Q: What surface does the binder cover on its target, a calponin-homology (CH) domain-containing protein from Ecdysozoa?

A: A mostly helical face, rich in aromatic and aliphatic side chains, with charged residues around it. All structures and binding effects here are computed, and none is measured.

Q: The target is MATRTNIFKQMERVNSSTSPRVMNPNSIKEALLRWVQSRIKGYPNVNVTNFSSSWADGMAFCALIHRFAPDAFDFTRLDPKNRRQNFELAFRVAE

The starting binder is MLEKIKELLKKKPKTEEEFYKLVDKAFDYAAEYLYEILNSGEEFDEEKEKELAIKIVKSALLLFSYFYRNN

Modelled complex:
Amino acid sequence: MATRTNIFKQMERVNSSTSPRVMNPNSIKEALLRWVQSRIKGYPNVNVTNFSSSWADGMAFCALIHRFAPDAFDFTRLDPKNRRQNFELAFRVAE
Amino acid sequence: MLEKIKELLKKKPKTEEEFYKLVDKAFDYAAEYLYEILNSGEEFDEEKEKELAIKIVKSALLLFSYFYRNN
């Protein structure tokens, strides 16, 4: 994972080489989207394509926090229809 | 970032689409945080990735929990 690709590292190197003081906010946000997609790759019932509607059922938040705290809960027991429970679980674990 | 999220909640979105626009704005703040990390000279290692994930989840979930609790 770390050796495969660090999207932010590639971006950081380009910025250092060109040395502009201003990064394009859209480029950073696009890199953030790719980072999220990379981290939650393989999680069922999750398909992140934007920073709005893709997050509405709470499953993407649960997947993201589970990726970094895999022992905190069993992701396979989650149901996209239980939106409020999903949001509350992800928030509780992130605390 | 949490203070910026609380400011967004003052807008009181009336539709799901208006709420989605606020969520998208919250991720603009997450991107700003990422930009600051990349410019700080710190390594973007697994601990920084975990910190980013935690900040994203905390910030965005306050918006979603508030919206669904009040609607």

Each round mutates the best design so far. First, rate isoleucine in place of the binder's Phe27 as positive, negative or null for affinity.

A: Negative, by prediction. This second-helix ring lies against target Phe51 and Trp55. Isoleucine keeps Phe51 and meets Lys29 but loses Trp55, which suggests the larger, flat ring fits better.

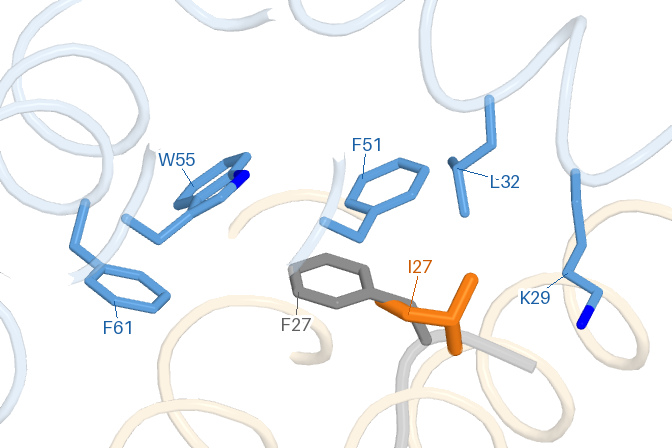
Isoleucine in place of Phe27 near target Lys29, Phe51 and Trp55, with the old side chain gray, the new orange and the target blue. The close-ups each come from a single predicted structure, whose polar contacts are dashed; a bond that most other predictions lack is treated as absent in the text.

Q: With methionine in place of Ser65, does the binder hold on as well as before?

A: Yes, and far better, the predictions say. Serine, on the third helix, only grazes target Phe87. Methionine reaches Phe87, Glu88 and Phe91, probably covering exposed nonpolar surface. This becomes the best design so far.

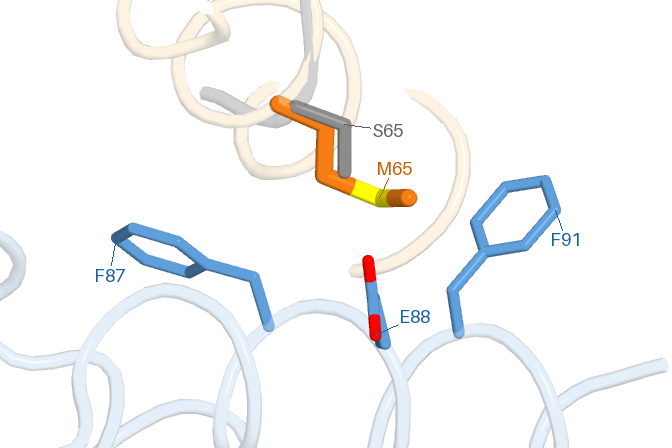
Methionine in place of Ser65, with target Phe87, Glu88 and Phe91.

Q: If we put alanine in place of Glu49, do we lose affinity?

A: Yes, predicted affinity falls sharply. This third-helix glutamate forms salt bridges with target Arg4 and Arg39 and rests against Trp35 and Phe68. Alanine, short and uncharged, keeps only Trp35.

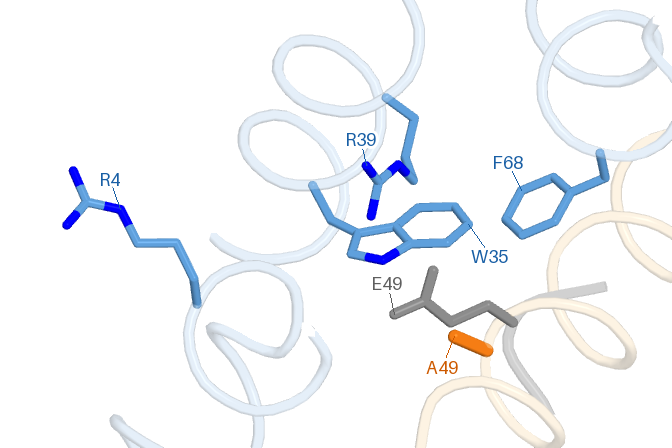
Alanine in place of Glu49, with target Arg4, Trp35, Arg39 and Phe68.

Q: How would you rate valine in place of Ile5?

A: Null for predicted affinity. Neither side chain at this first-helix position makes steady contact with the target. Ile5 stays.

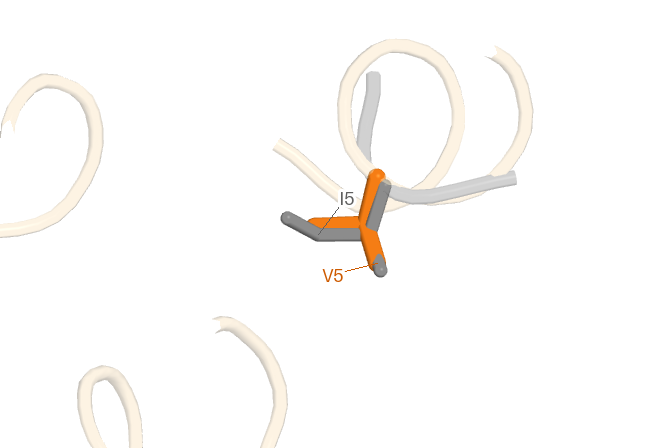
Valine in place of Ile5, with no target residue close enough to show.

Q: Does the grip survive serine in place of Ala30 and glutamate in place of Lys50?

A: Yes, it is modelled as about equal. Binder position 30 still just brushes target Leu32, and position 50 leans on target Phe68 with either charge, perhaps through its carbon stem. Neither mutation is kept.

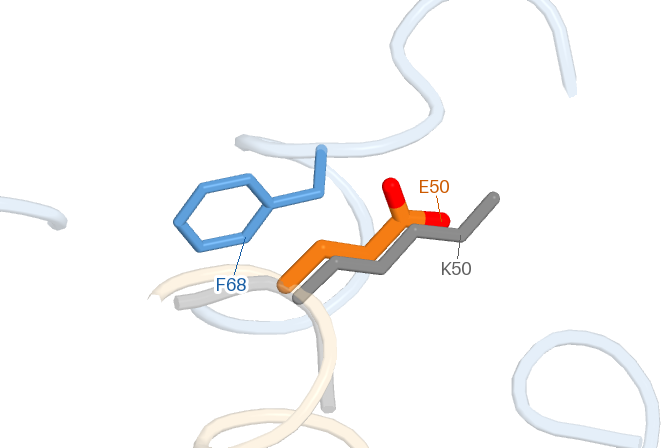
Glutamate in place of Lys50, beside target Phe68.

Q: Does aspartate in place of Asn71 cost affinity?

A: No, predicted affinity holds. The binder's last residue loses a backbone hydrogen bond to target Arg84, apparently a dispensable one. Asn71 stays.

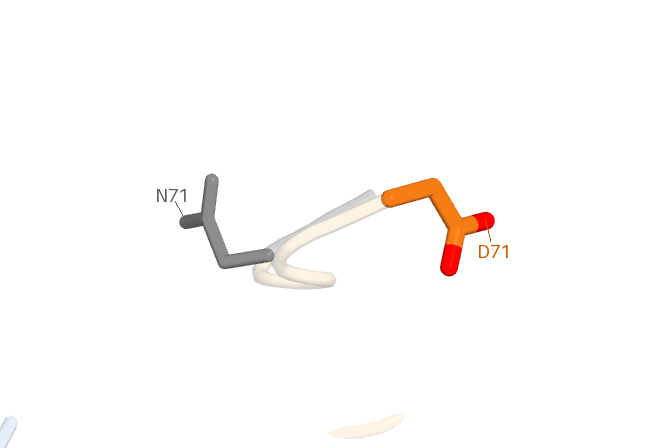
Aspartate in place of Asn71, with the old binder overlaid on the new pose and no target residue nearby.

Q: Is isoleucine in place of Leu38 positive, negative or null?

A: Most likely null, as computed. This second-helix position trades target Phe8 for Met11, one nonpolar partner for another. Leucine is retained.

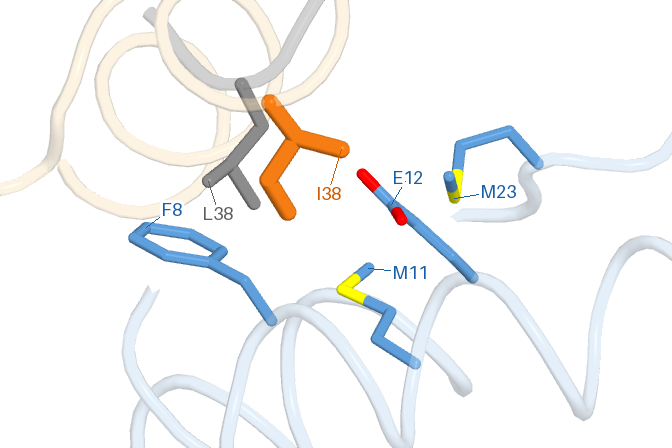
Isoleucine in place of Leu38, near target Phe8 and Met11.

Q: Does the binder hold as well with tyrosine in place of Glu49?

A: No, its predicted hold is far weaker. The ring meets target Phe8, Leu32 and Trp35, but the salt bridges vanish and the binder shifts. Added bulk seems no substitute for the charge.

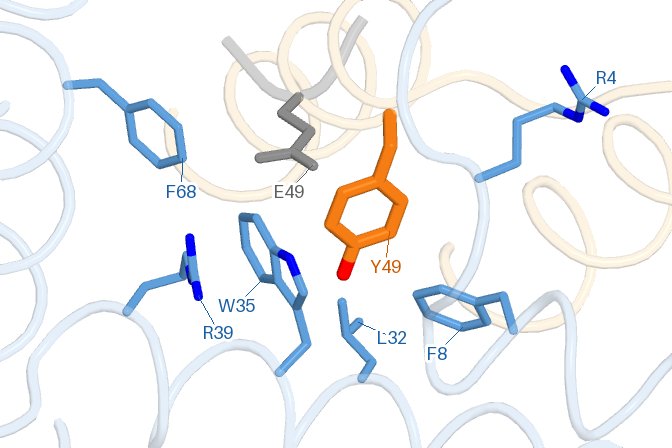
Tyrosine in place of Glu49, among target Arg4, Phe8, Leu32, Trp35 and Arg39.

Q: Do we lose affinity with lysine in place of both Glu16 and Ile54?

A: No, we gain it in the prediction. Binder position 16 has no steady target contact before or after, and position 54 only skims target Ile65 and Ala94, so the contacts leave the gain unexplained. Both mutations join the best design so far.

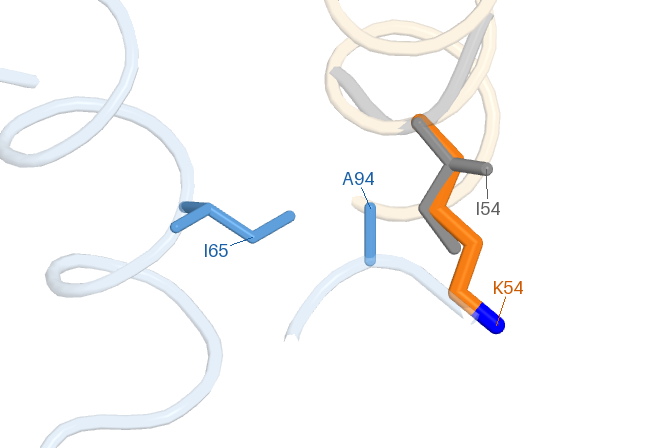
Lysine in place of Ile54, near target Ile65 and Ala94.

Q: Rate arginine in place of Lys50 together with phenylalanine in place of Met65.

A: Negative, the models suggest. Arginine keeps target Phe68, while phenylalanine keeps target Phe87 and Glu88 but loses Phe91. Flexible methionine may fit there better, though the two effects cannot be separated.

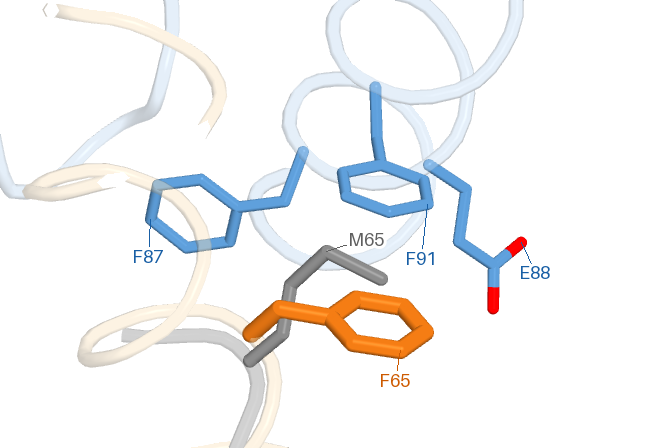
Phenylalanine in place of Met65, with target Phe87, Glu88 and Phe91.

Q: Is the hold as good with isoleucine in place of Phe27 and methionine in place of Leu62?

A: No, it is predicted to be much poorer. Isoleucine again gives up target Trp55, while methionine keeps leucine's contact with target Phe91. Ile27 hurt alone earlier, so it probably contributes.

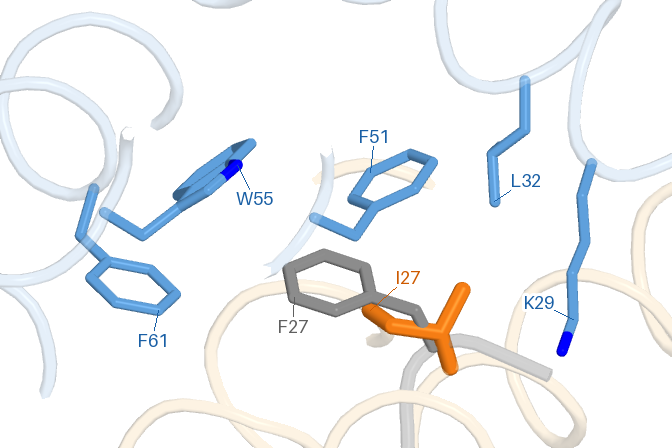
Isoleucine in place of Phe27, near target Lys29, Phe51 and Trp55.

Q: Would lysine in place of Ile56 and arginine in place of Met65 lower affinity?

A: Yes, steeply in the prediction, and the binder cannot be placed reliably. Ile56 sat against target Trp55, Phe61 and Leu64, and Met65 against target Phe87, Glu88 and Phe91. The new contacts are unknown, but burying charges in such oily patches is a plausible cause.

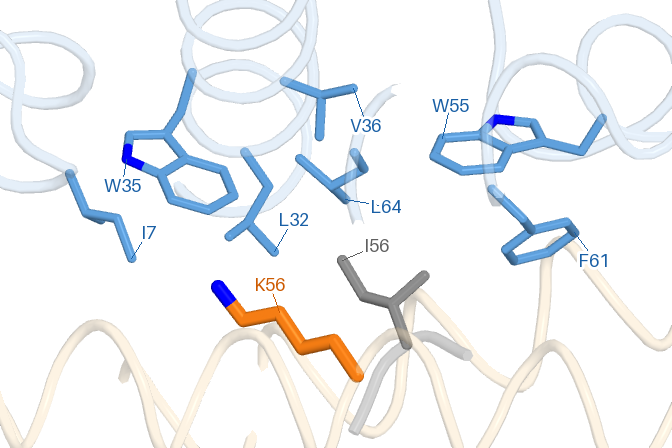
Lysine in place of Ile56, near target Trp55, Phe61 and Leu64.

Q: What is the rating for leucine in place of Phe19 with valine in place of Ala60?

A: Positive for predicted affinity. Binder position 19 has no steady target contact either way. Position 60 stays against target Phe61, which binder Val57 now touches too. Valine may fill the space better, but the credit belongs to the pair, which enters the best design so far.

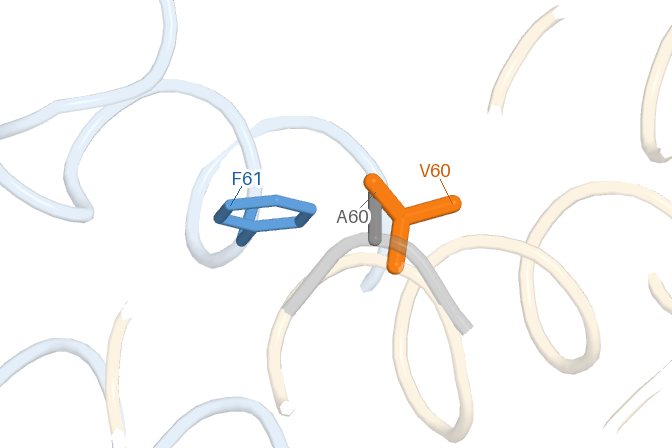
Valine in place of Ala60, beside target Phe61.

Q: Does the binder still hold with glutamine in place of Leu62?

A: Yes, about as well by prediction. Glutamine also lies against target Phe91, so this spot seems to tolerate a polar tip. Leu62 stays.

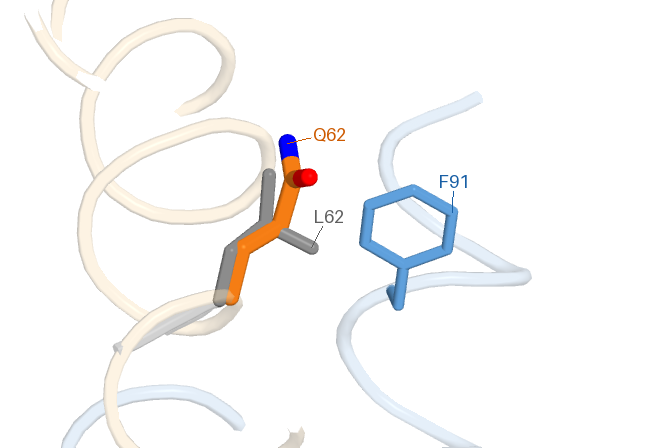
Glutamine in place of Leu62, beside target Phe91.

Q: Do methionine in place of Val57 and arginine in place of Lys58 cost affinity?

A: Yes, the computed loss is large. Methionine keeps target Phe61 but exchanges Ala90 and Ala94 for Leu64. Arginine adds target Phe91 and Glu95 to Ala94. Binder Ala53 loses target Leu64, hinting that the longer side chains crowd the third helix, though either could be responsible.

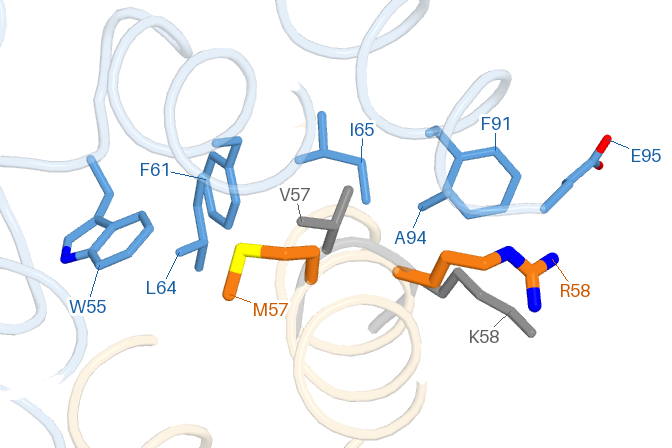
Methionine in place of Val57 and arginine in place of Lys58, near target Phe61, Leu64, Phe91, Ala94 and Glu95.

Q: Rate valine in place of Glu49 plus tyrosine in place of Leu52.

A: Strongly negative, as modelled. Both original residues touched target Trp35, and glutamate also hydrogen-bonded to it and paired with Arg4 and Arg39. The binder shifts, and neither replacement finds a steady contact. Losing glutamate may be explanation enough.

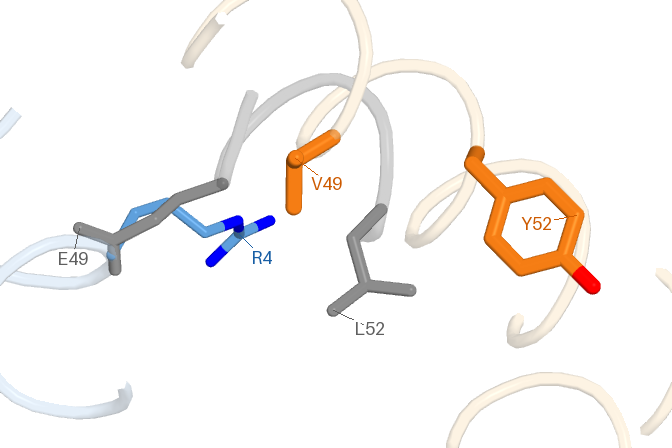
Valine in place of Glu49 and tyrosine in place of Leu52, near target Arg4, with the old binder overlaid on the new pose.

Q: With glycine in place of Tyr20, is the grip as good?

A: Yes, about the same in the prediction. Tyrosine covers target Ser52, Ser53 and Ala56, whereas glycine hardly reaches Phe51 and Ser52. Binder Val23 picks up target Ser52, perhaps compensating. Tyr20 stays.

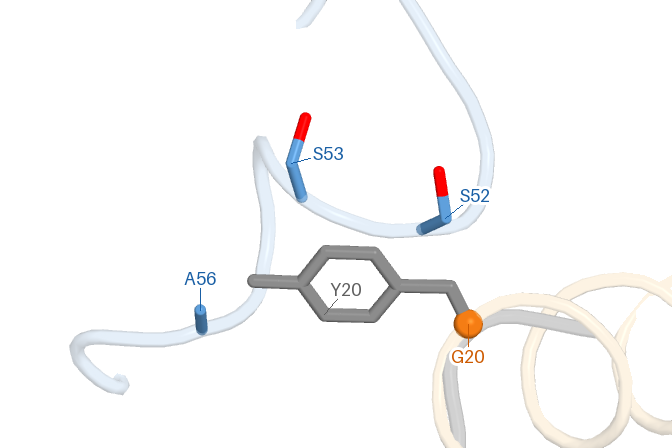
Glycine in place of Tyr20, with target Ser52, Ser53 and Ala56.

Q: If we put glutamine in place of Tyr20 and leucine in place of Glu49, do we lose affinity?

A: Yes, predicted affinity drops a long way. Glutamine keeps target Ser52 and Ser53. Leucine touches target Phe8 and Trp35, but the salt bridges go and the pose moves. Since position 20 tolerated glycine, losing Glu49 is the likelier cause.

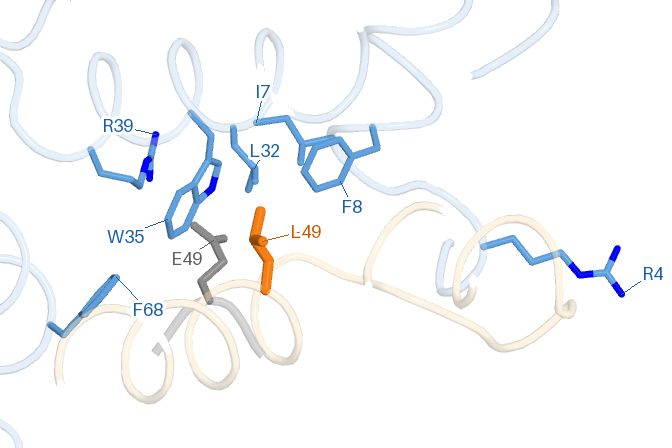
Leucine in place of Glu49, among target Arg4, Phe8, Trp35 and Arg39.

Q: Which design is best overall?

A: The one carrying Lys16, Leu19, Lys54, Val60 and Met65. It is predicted to bind far better than the start, with a confidently modelled interface.

Its sequence is MLEKIKELLKKKPKTKEELYKLVDKAFDYAAEYLYEILNSGEEFDEEKEKELAKKIVKSVLLLFMYFYRNN

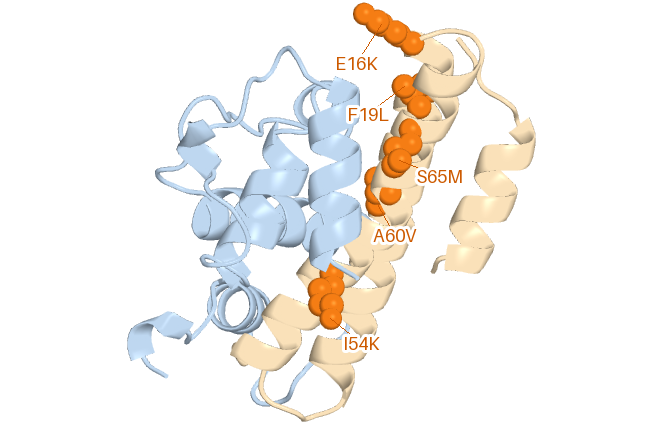
The final complex, with the target pale blue, the binder pale orange and the side chains that differ from the start as orange spheres.

Q: What does this target want from a binder?

A: The predictions favor glutamate at binder position 49, facing target Arg4, Arg39 and Trp35. Every design without it fared far worse. They also favor phenylalanine at 27 against target Phe51 and Trp55, and methionine at 65 beside target Phe87.

Around target Phe61, they favor compact nonpolar side chains, with binder Ile56, Val57 and Val60, although these were changed only in pairs with other positions. Binder Leu61 and Phe64 cover the same patch but are untested. Binder positions 5, 20, 38, 62 and 71 tolerated the single mutations tried.

The models argue against removing the charge at binder position 49 or the ring at 27, adding positive charges at 56 and 65 together, and lengthening 57 and 58 together.